# Fitting a minibinder to the surface of PhoB

The binder covers a mostly helical patch of PhoB, from Gammaproteobacteria, where nonpolar side chains lie among histidines and a few charged residues, bordered by loops and a little strand. It is an 81-residue minibinder that meets this surface with two helices.

Target sequence, possibly a single domain of PhoB: MGPTEFKMLHFFMTHQEGVYSREQLLNNVWGTNVYVEDRTVDVHIRRLRKALEDAGHDKLIQTVRGAGYRFSTKA

Starting binder: MSEEEKEAIKDIKLMANAFLEIVKDDAKKGKKKSHFLNLKKLVKEMYNYMKKELKKKGEKKAMKVLEEDFEKVFKLIEKYL

All structures here are computed, and every binding outcome is inferred from them rather than measured. Each step applies mutations to the working design, meaning the best binder so far, and is compared with it.

## L42E

How does L42E change affinity, given that Leu42, on the binder's second helix, rests against the target's Met1 and Leu52?

It is predicted to lower it sharply. No reliable bound structure emerges, but a likely reason is the cost of placing a charged carboxylate among nonpolar side chains. Leucine stays.

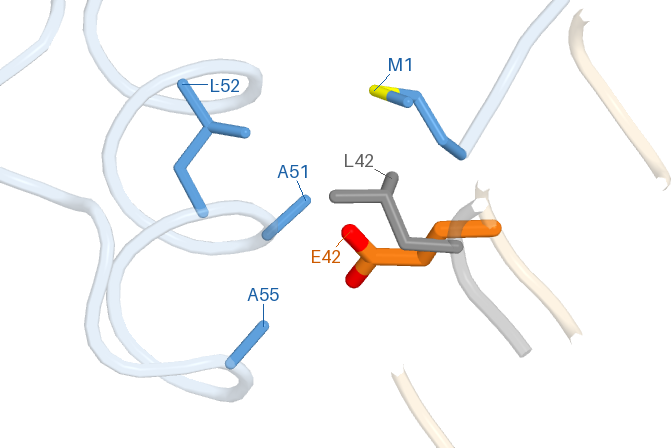
L42E, with the old side chain in gray, the new one in orange, and the target's Met1, Ala51, Leu52 and Ala55 in blue. In every panel, a dashed line is a polar contact in that particular model; the description keeps to bonds found in a majority of the models.

## M15Y+D25P+L42P

The binder's Met15 lies against the target's His10, Met13 and Thr14, its Asp25 grazes Thr73, and its Leu42 meets Met1 and Leu52. Would M15Y+D25P+L42P hurt binding?

Yes, it's predicted to hurt badly, and the pose becomes uncertain. Proline lacks the backbone hydrogen that a helix uses for bonding, so one in each helix probably disturbs the fold. The tyrosine's own effect is unknown, and all three are dropped.

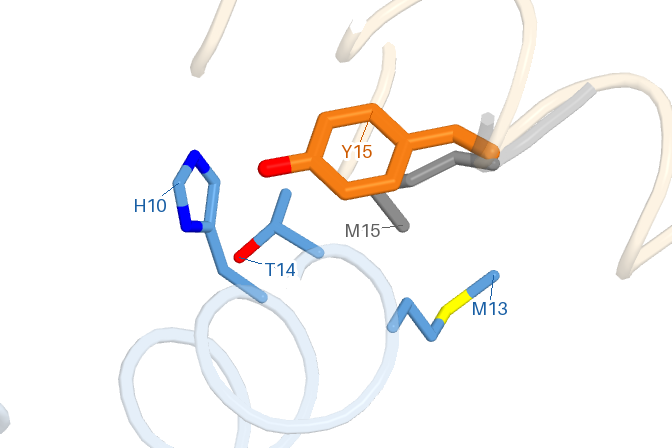
M15Y beside the target's His10, Met13 and Thr14.

## E21W+D26E+Y49F

On the binder's first helix, Glu21 and Asp26 hydrogen-bond to the target's Thr73 and His57, respectively; on the second, Tyr49 leans on the target's Phe6. Would E21W+D26E+Y49F be expected to raise or lower binding?

Lower it, most likely, so the working design stands. Trp21 touches Thr73 without the hydrogen bond, Glu26 keeps its bond, and Phe49 adds the target's Lys7. The binder's Ile22, Leu42 and Met46 each lose a partner, though Met46 gains Phe6. The missing bond and shifted packing may explain the decline.

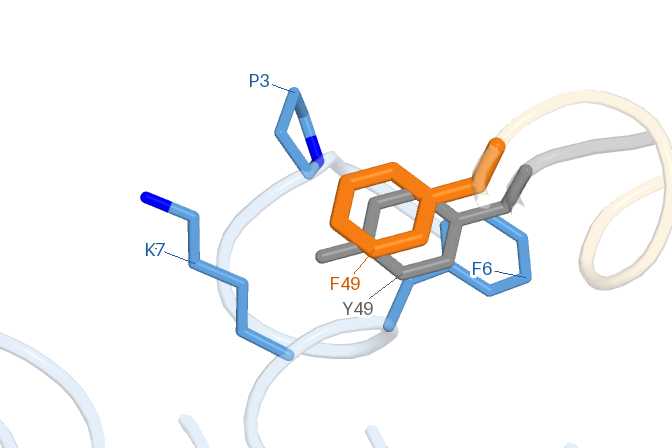
Y49F near the target's Pro3, Phe6 and Lys7.

## D11H+M15T+E45V

The binder's Asp11 and Met15 share the target's His10 and Thr14, with Met15 also reaching Met13, while its Glu45 rests on Phe6. Is binding better after D11H+M15T+E45V, or not?

It's predicted to be worse, and the set is discarded. There is no dependable pose to inspect. Threonine and valine are shorter than the residues they replace and less suited to helices, which could loosen the fit.

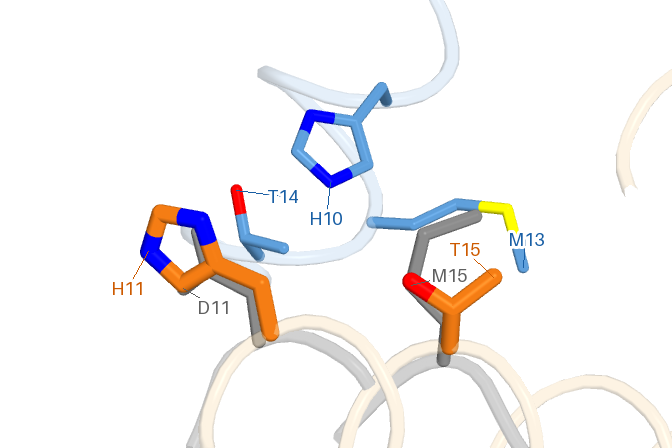
M15T and D11H opposite the target's His10, Met13 and Thr14.

## E45L+Y49L+M50L

How does E45L+Y49L+M50L change affinity, when the binder's Glu45 and Tyr49 both contact the target's Phe6 and its Met50 only brushes His10?

It probably lowers it, by the prediction, and none is kept. The binder cannot be placed with confidence. Losing an aromatic ring beside Phe6 is a plausible cause, but the three mutations cannot be separated.

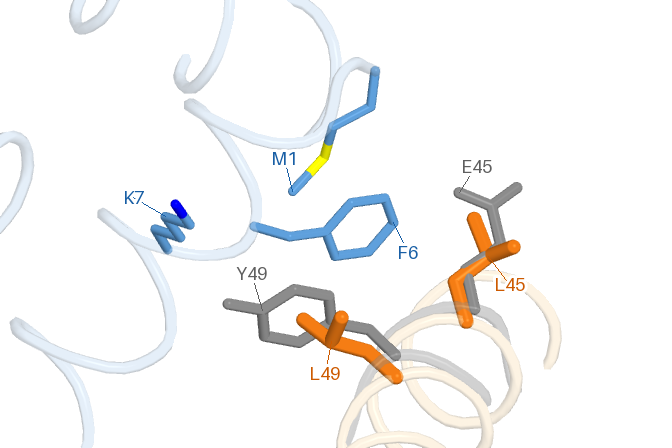
Y49L and E45L with the target's Met1, Phe6 and Lys7.

## H35L

His35, on the binder's second helix, hydrogen-bonds to the backbone of the target's Ala55. Would H35L hurt how the binder sticks?

No, it's actually predicted to help a great deal. Leu35 nestles against Ala55; elsewhere the binder's Tyr49 gains the target's Lys7, and its Leu42 loses Leu52. A hydrogen bond that competes with water can be worth little, so covering alanine's methyl group with a nonpolar, helix-favoring residue may be the better trade. H35L enters the working design.

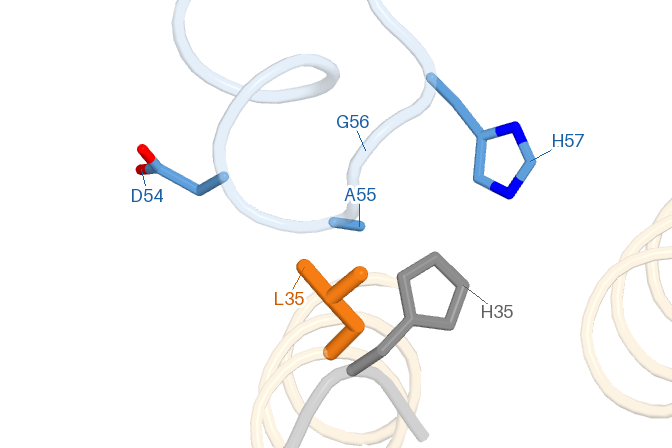
H35L beside the target's Asp54, Ala55, Gly56 and His57.

## M15I+M46F

Two binder methionines face the same target helix, Met15 at His10, Met13 and Thr14, and Met46 at Phe6, Leu9 and His10. Relative to the working design, would M15I+M46F be expected to raise or lower binding?

Raise it, most likely, and both are carried forward. Ile15 keeps the same partners, while Phe46 keeps its own and adds the target's Met13. A flat ring may cover this stretch more fully, and both new side chains have less flexibility to lose on binding. Neither can be credited alone.

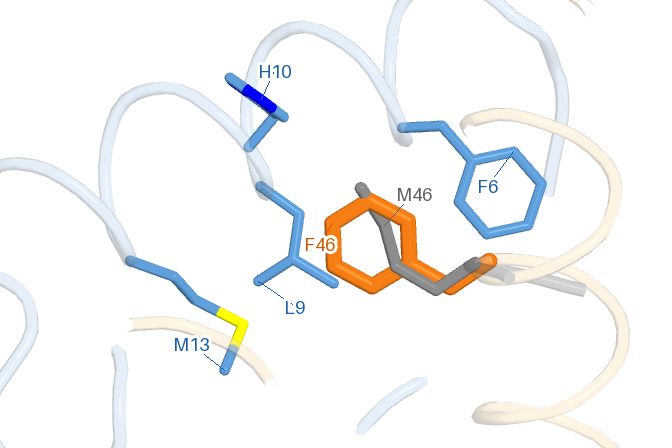
M46F against the target's Phe6, Leu9, His10 and Met13.

## D11E+L39I+L42Q

The binder's Asp11 touches the target's His10 and Thr14, its Leu39 touches Ala55, and its Leu42 touches Met1. Is binding better after D11E+L39I+L42Q?

No, it's computed to be much worse, with no trustworthy pose, and the set is dropped. The first two mutations are fairly conservative. Polar glutamine at 42 is the main suspect, since it echoes L42E.

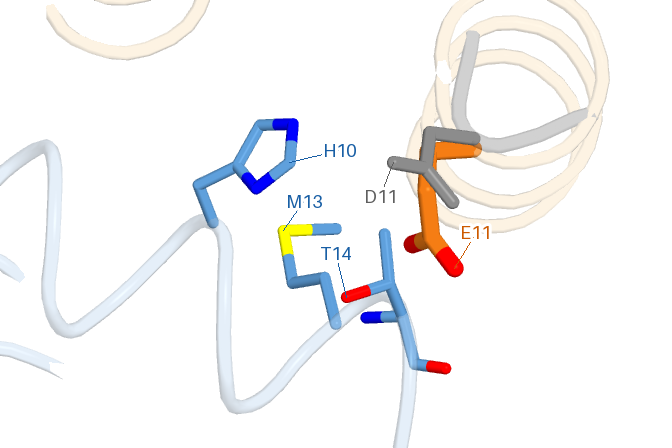
D11E, laid onto the earlier design's pose, near the target's His10, Met13 and Thr14.

## L39I+F46H

How does L39I+F46H change affinity, with the binder's Leu39 sitting on the target's Ala55 and its Phe46 spanning Phe6, Leu9, His10 and Met13?

Predicted affinity falls steeply, so neither is kept. Ile39 only skims the target's Ala55 and His57. His46 hydrogen-bonds to His10 but gives up Phe6 and Met13, and the binder's Asp11 slips off His10. The new bond apparently cannot repay the lost nonpolar packing.

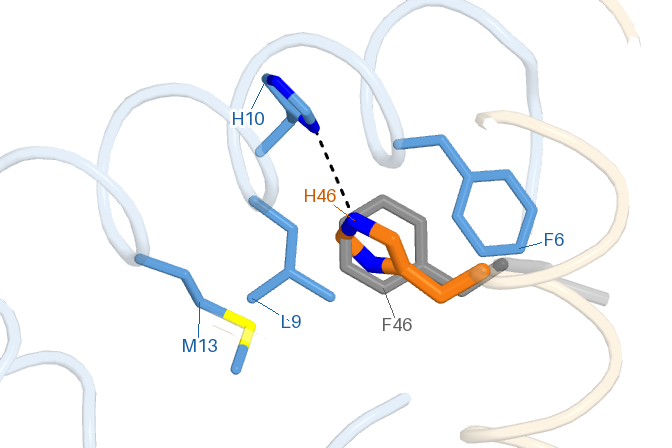
F46H among the target's Phe6, Leu9, His10 and Met13.

## L35W+L42R

Would L35W+L42R, replacing the binder leucines that meet the target's Ala55 and Met1, respectively, hurt binding?

Yes, it's predicted to hurt severely, and both leucines remain. No convincing complex forms in the computation. Arginine brings a charge to the nonpolar surroundings of position 42, although the bulk of tryptophan could also contribute.

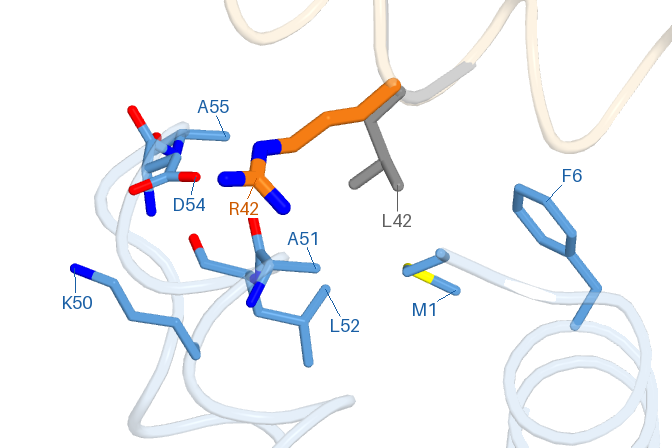
L42R, laid onto the earlier design's pose, with target residues including Met1, Phe6, Leu52 and Asp54.

## L42E alongside Leu35, Ile15 and Phe46

The binder's Leu42 now contacts the target's Met1 but not Leu52. In this setting, would L42E be expected to raise or lower binding?

Lower it greatly, most likely, so it is rejected again. This time the modelled structure puts Glu42 close to the target's Asp54. Repulsion between the two negative charges probably adds to the cost of removing a nonpolar contact.

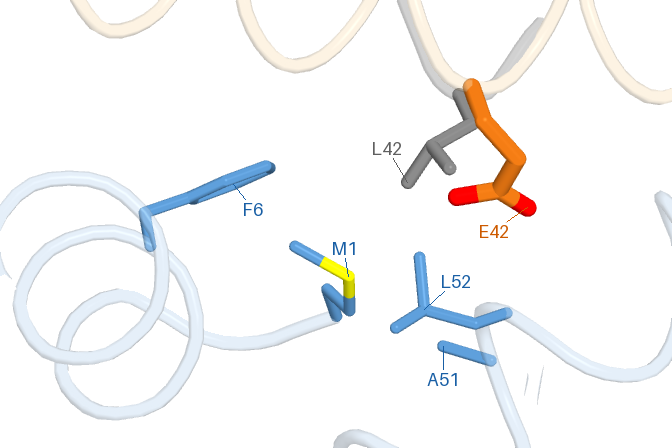
L42E near the target's Met1, Phe6, Ala51 and Leu52.

## A18T+I22N+F46V

On the binder's first helix, Ala18 just reaches the target's Met13 and Gln16, and Ile22 lies against the target's His57, Leu60 and Thr73. The binder's Phe46 covers Phe6, Leu9, His10 and Met13. Is binding better after A18T+I22N+F46V, or not?

It's predicted to be far worse, and the working design is unchanged. Thr18 meets the target's Met13 and Phe71 and hydrogen-bonds to Gln16, but Asn22 retains only His57, and Val46 only Phe6. The binder's Asn38 also loses its packing against Ala55 of the target. These losses likely outweigh anything threonine adds.

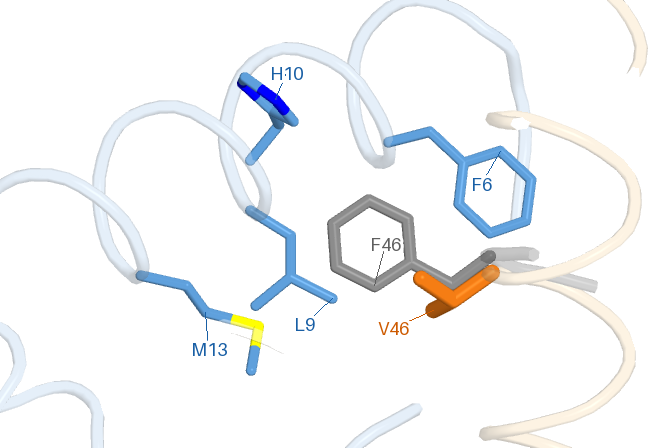
F46V facing the target's Phe6, Leu9, His10 and Met13.

## D11T+F46W

The binder's Asp11 sits by the target's His10 and Thr14, and its Phe46 bridges Phe6, Leu9, His10 and Met13. How does D11T+F46W change affinity?

It is expected to lower it a lot, and the pair is set aside. The pose is too uncertain to show why. Tryptophan's double ring may be too large for the space, though D11T could share the blame.

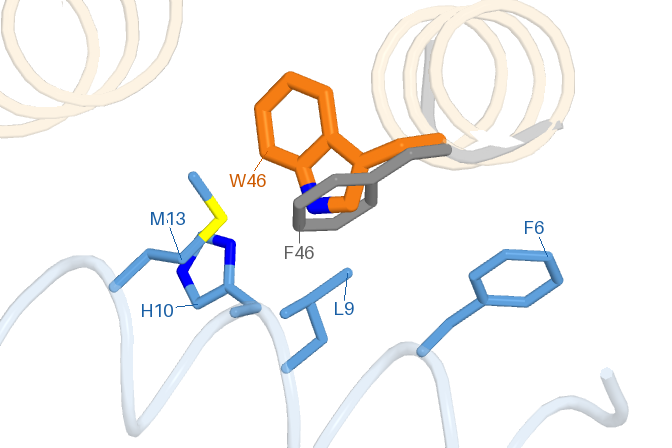
F46W with the target's Phe6, Leu9, His10 and Met13.

## E45Q+Y49F

Would E45Q+Y49F hurt binding, given that the binder's Glu45 touches the target's Phe6 and its Tyr49 touches Phe6 and Lys7?

No, the prediction shows no real effect, and the pair is not adopted. Both new residues keep the old partners, and the binder's Glu21 regains a hydrogen bond to the target's Thr73. This suggests that neither the charge at 45 nor the hydroxyl at 49 is essential.

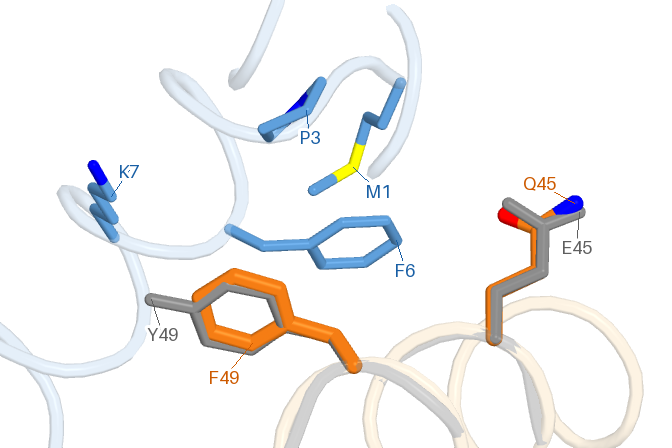
Y49F and E45Q near the target's Met1, Pro3, Phe6 and Lys7.

## E45L+F46Y

The binder's Glu45 and Phe46 share the target's Phe6, and Phe46 extends to Leu9, His10 and Met13. Would E45L+F46Y be expected to raise or lower binding?

Lower it, most likely, so neither stays. Leu45 still meets Phe6. The binder's Tyr46 and Asp11 both hydrogen-bond to His10, but Tyr46 leaves Leu9 and Met13, and the binder's Tyr49 leaves Lys7. Satisfying the added hydroxyl may draw the ring away from its nonpolar partners.

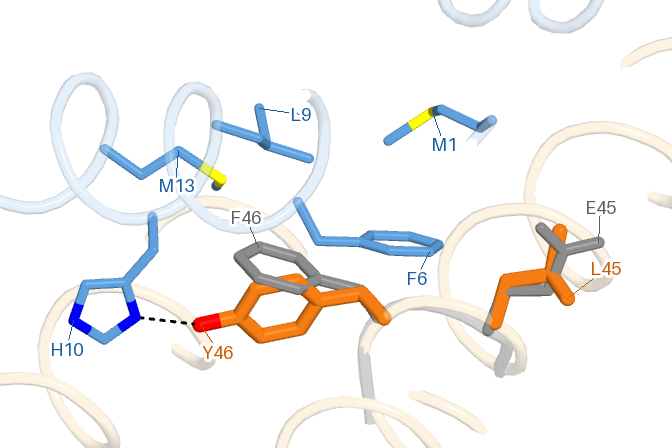
F46Y and E45L beside the target's Met1, Phe6, Leu9, His10 and Met13.

## N17S+A18T+L42I

The binder's Asn17 has no lasting target contact, its Ala18 lightly touches Met13 and Gln16, and its Leu42 rests on Met1. Is binding better after N17S+A18T+L42I?

Better, yes, as predicted, and all three join the working design. Thr18 fits against the target's Met13 and Phe71 and hydrogen-bonds to Gln16, so its methyl and hydroxyl both seem suited to this mixed surface. Ile42 stays nonpolar and trades the target's Met1 for Leu52, while Ser17 makes no steady contact. Thr18 is a plausible contributor now that Ile22 and Phe46 are intact, but no variant isolates it.

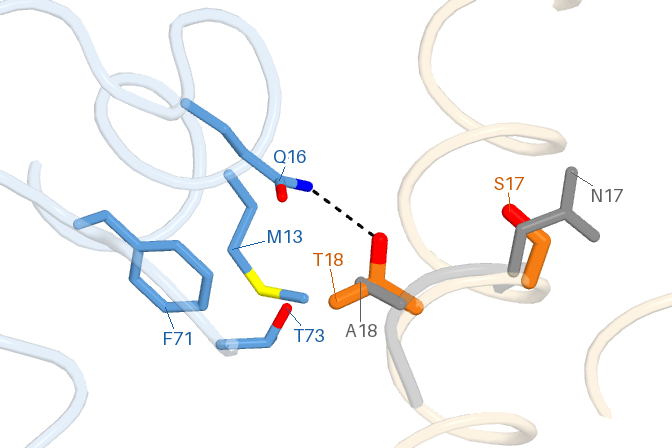
A18T and N17S with the target's Met13, Gln16, Phe71 and Thr73.

## I15M+F46Y

How does I15M+F46Y change affinity, when the binder's Ile15 meets the target's His10, Met13 and Thr14, and its Phe46 meets Phe6, Leu9, His10 and Met13?

Modelled affinity drops, and the pair is left behind. Met15 keeps the same partners, whereas Tyr46 again bonds to His10 and loses Leu9 and Met13. The binder's Ile22 also parts from the target's Leu60. The repeated pattern points toward tyrosine, though it is never tried alone.

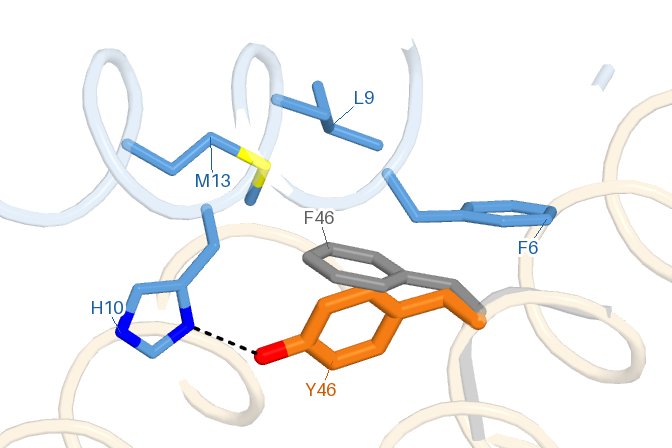
F46Y opposite the target's Phe6, Leu9, His10 and Met13.

## E21D+E45F

The binder's Glu21 now only brushes the target's Thr73, and its Glu45 lies against Phe6. Would E21D+E45F hurt how it sticks?

Yes, it's predicted to hurt, and neither is kept. The shorter Asp21 has no steady target contact, and Phe45 reaches only Phe6, as glutamate does. These small contact changes do not explain the decline.

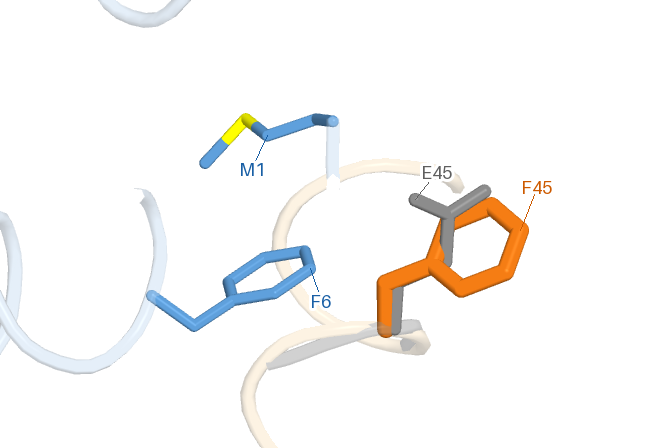
E45F next to the target's Met1 and Phe6.

## M15I+N17S+A18T+H35L+L42I+M46F

Which design comes out best overall?

The one carrying these six mutations, which has a confidently modelled interface and is predicted to bind far better than the start.

Final binder: MSEEEKEAIKDIKLIASTFLEIVKDDAKKGKKKSLFLNLKKIVKEFYNYMKKELKKKGEKKAMKVLEEDFEKVFKLIEKYL

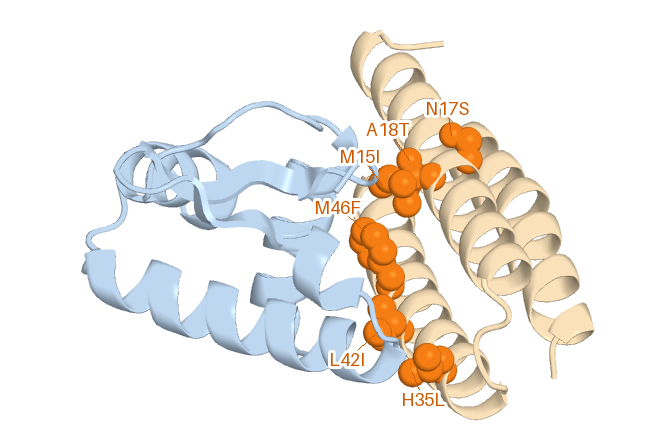
The whole final complex, with the target in pale blue, the binder in pale orange, and side chains that differ from the start as orange spheres.

What does PhoB want from a binder?

The predictions favor close nonpolar packing from both helices. Phenylalanine at binder position 46 covers the target's Phe6, Leu9, His10 and Met13, flanked by isoleucine at 15 and an aromatic ring at 49. Leucine or isoleucine at 42 suits the area around the target's Met1 and Leu52. Leucines at 35 and 39 cover its Ala55, and H35L is the only predicted gain traced to a single mutation. Isoleucine at 22 reaches the target's His57, Leu60 and Thr73.

The favored design uses polar residues where they pack as well as hydrogen-bond: the binder's Thr18, Asp26 and Asn38 bond to the target's Gln16, His57 and Asp54 backbone, respectively.

The predictions argue most clearly against glutamate at 42. With less certainty, because the mutations come in groups, they also disfavor other polar or charged residues there, prolines within the helices, asparagine at 22, and a smaller, bulkier or more polar replacement for Phe46, even one that gains a hydrogen bond.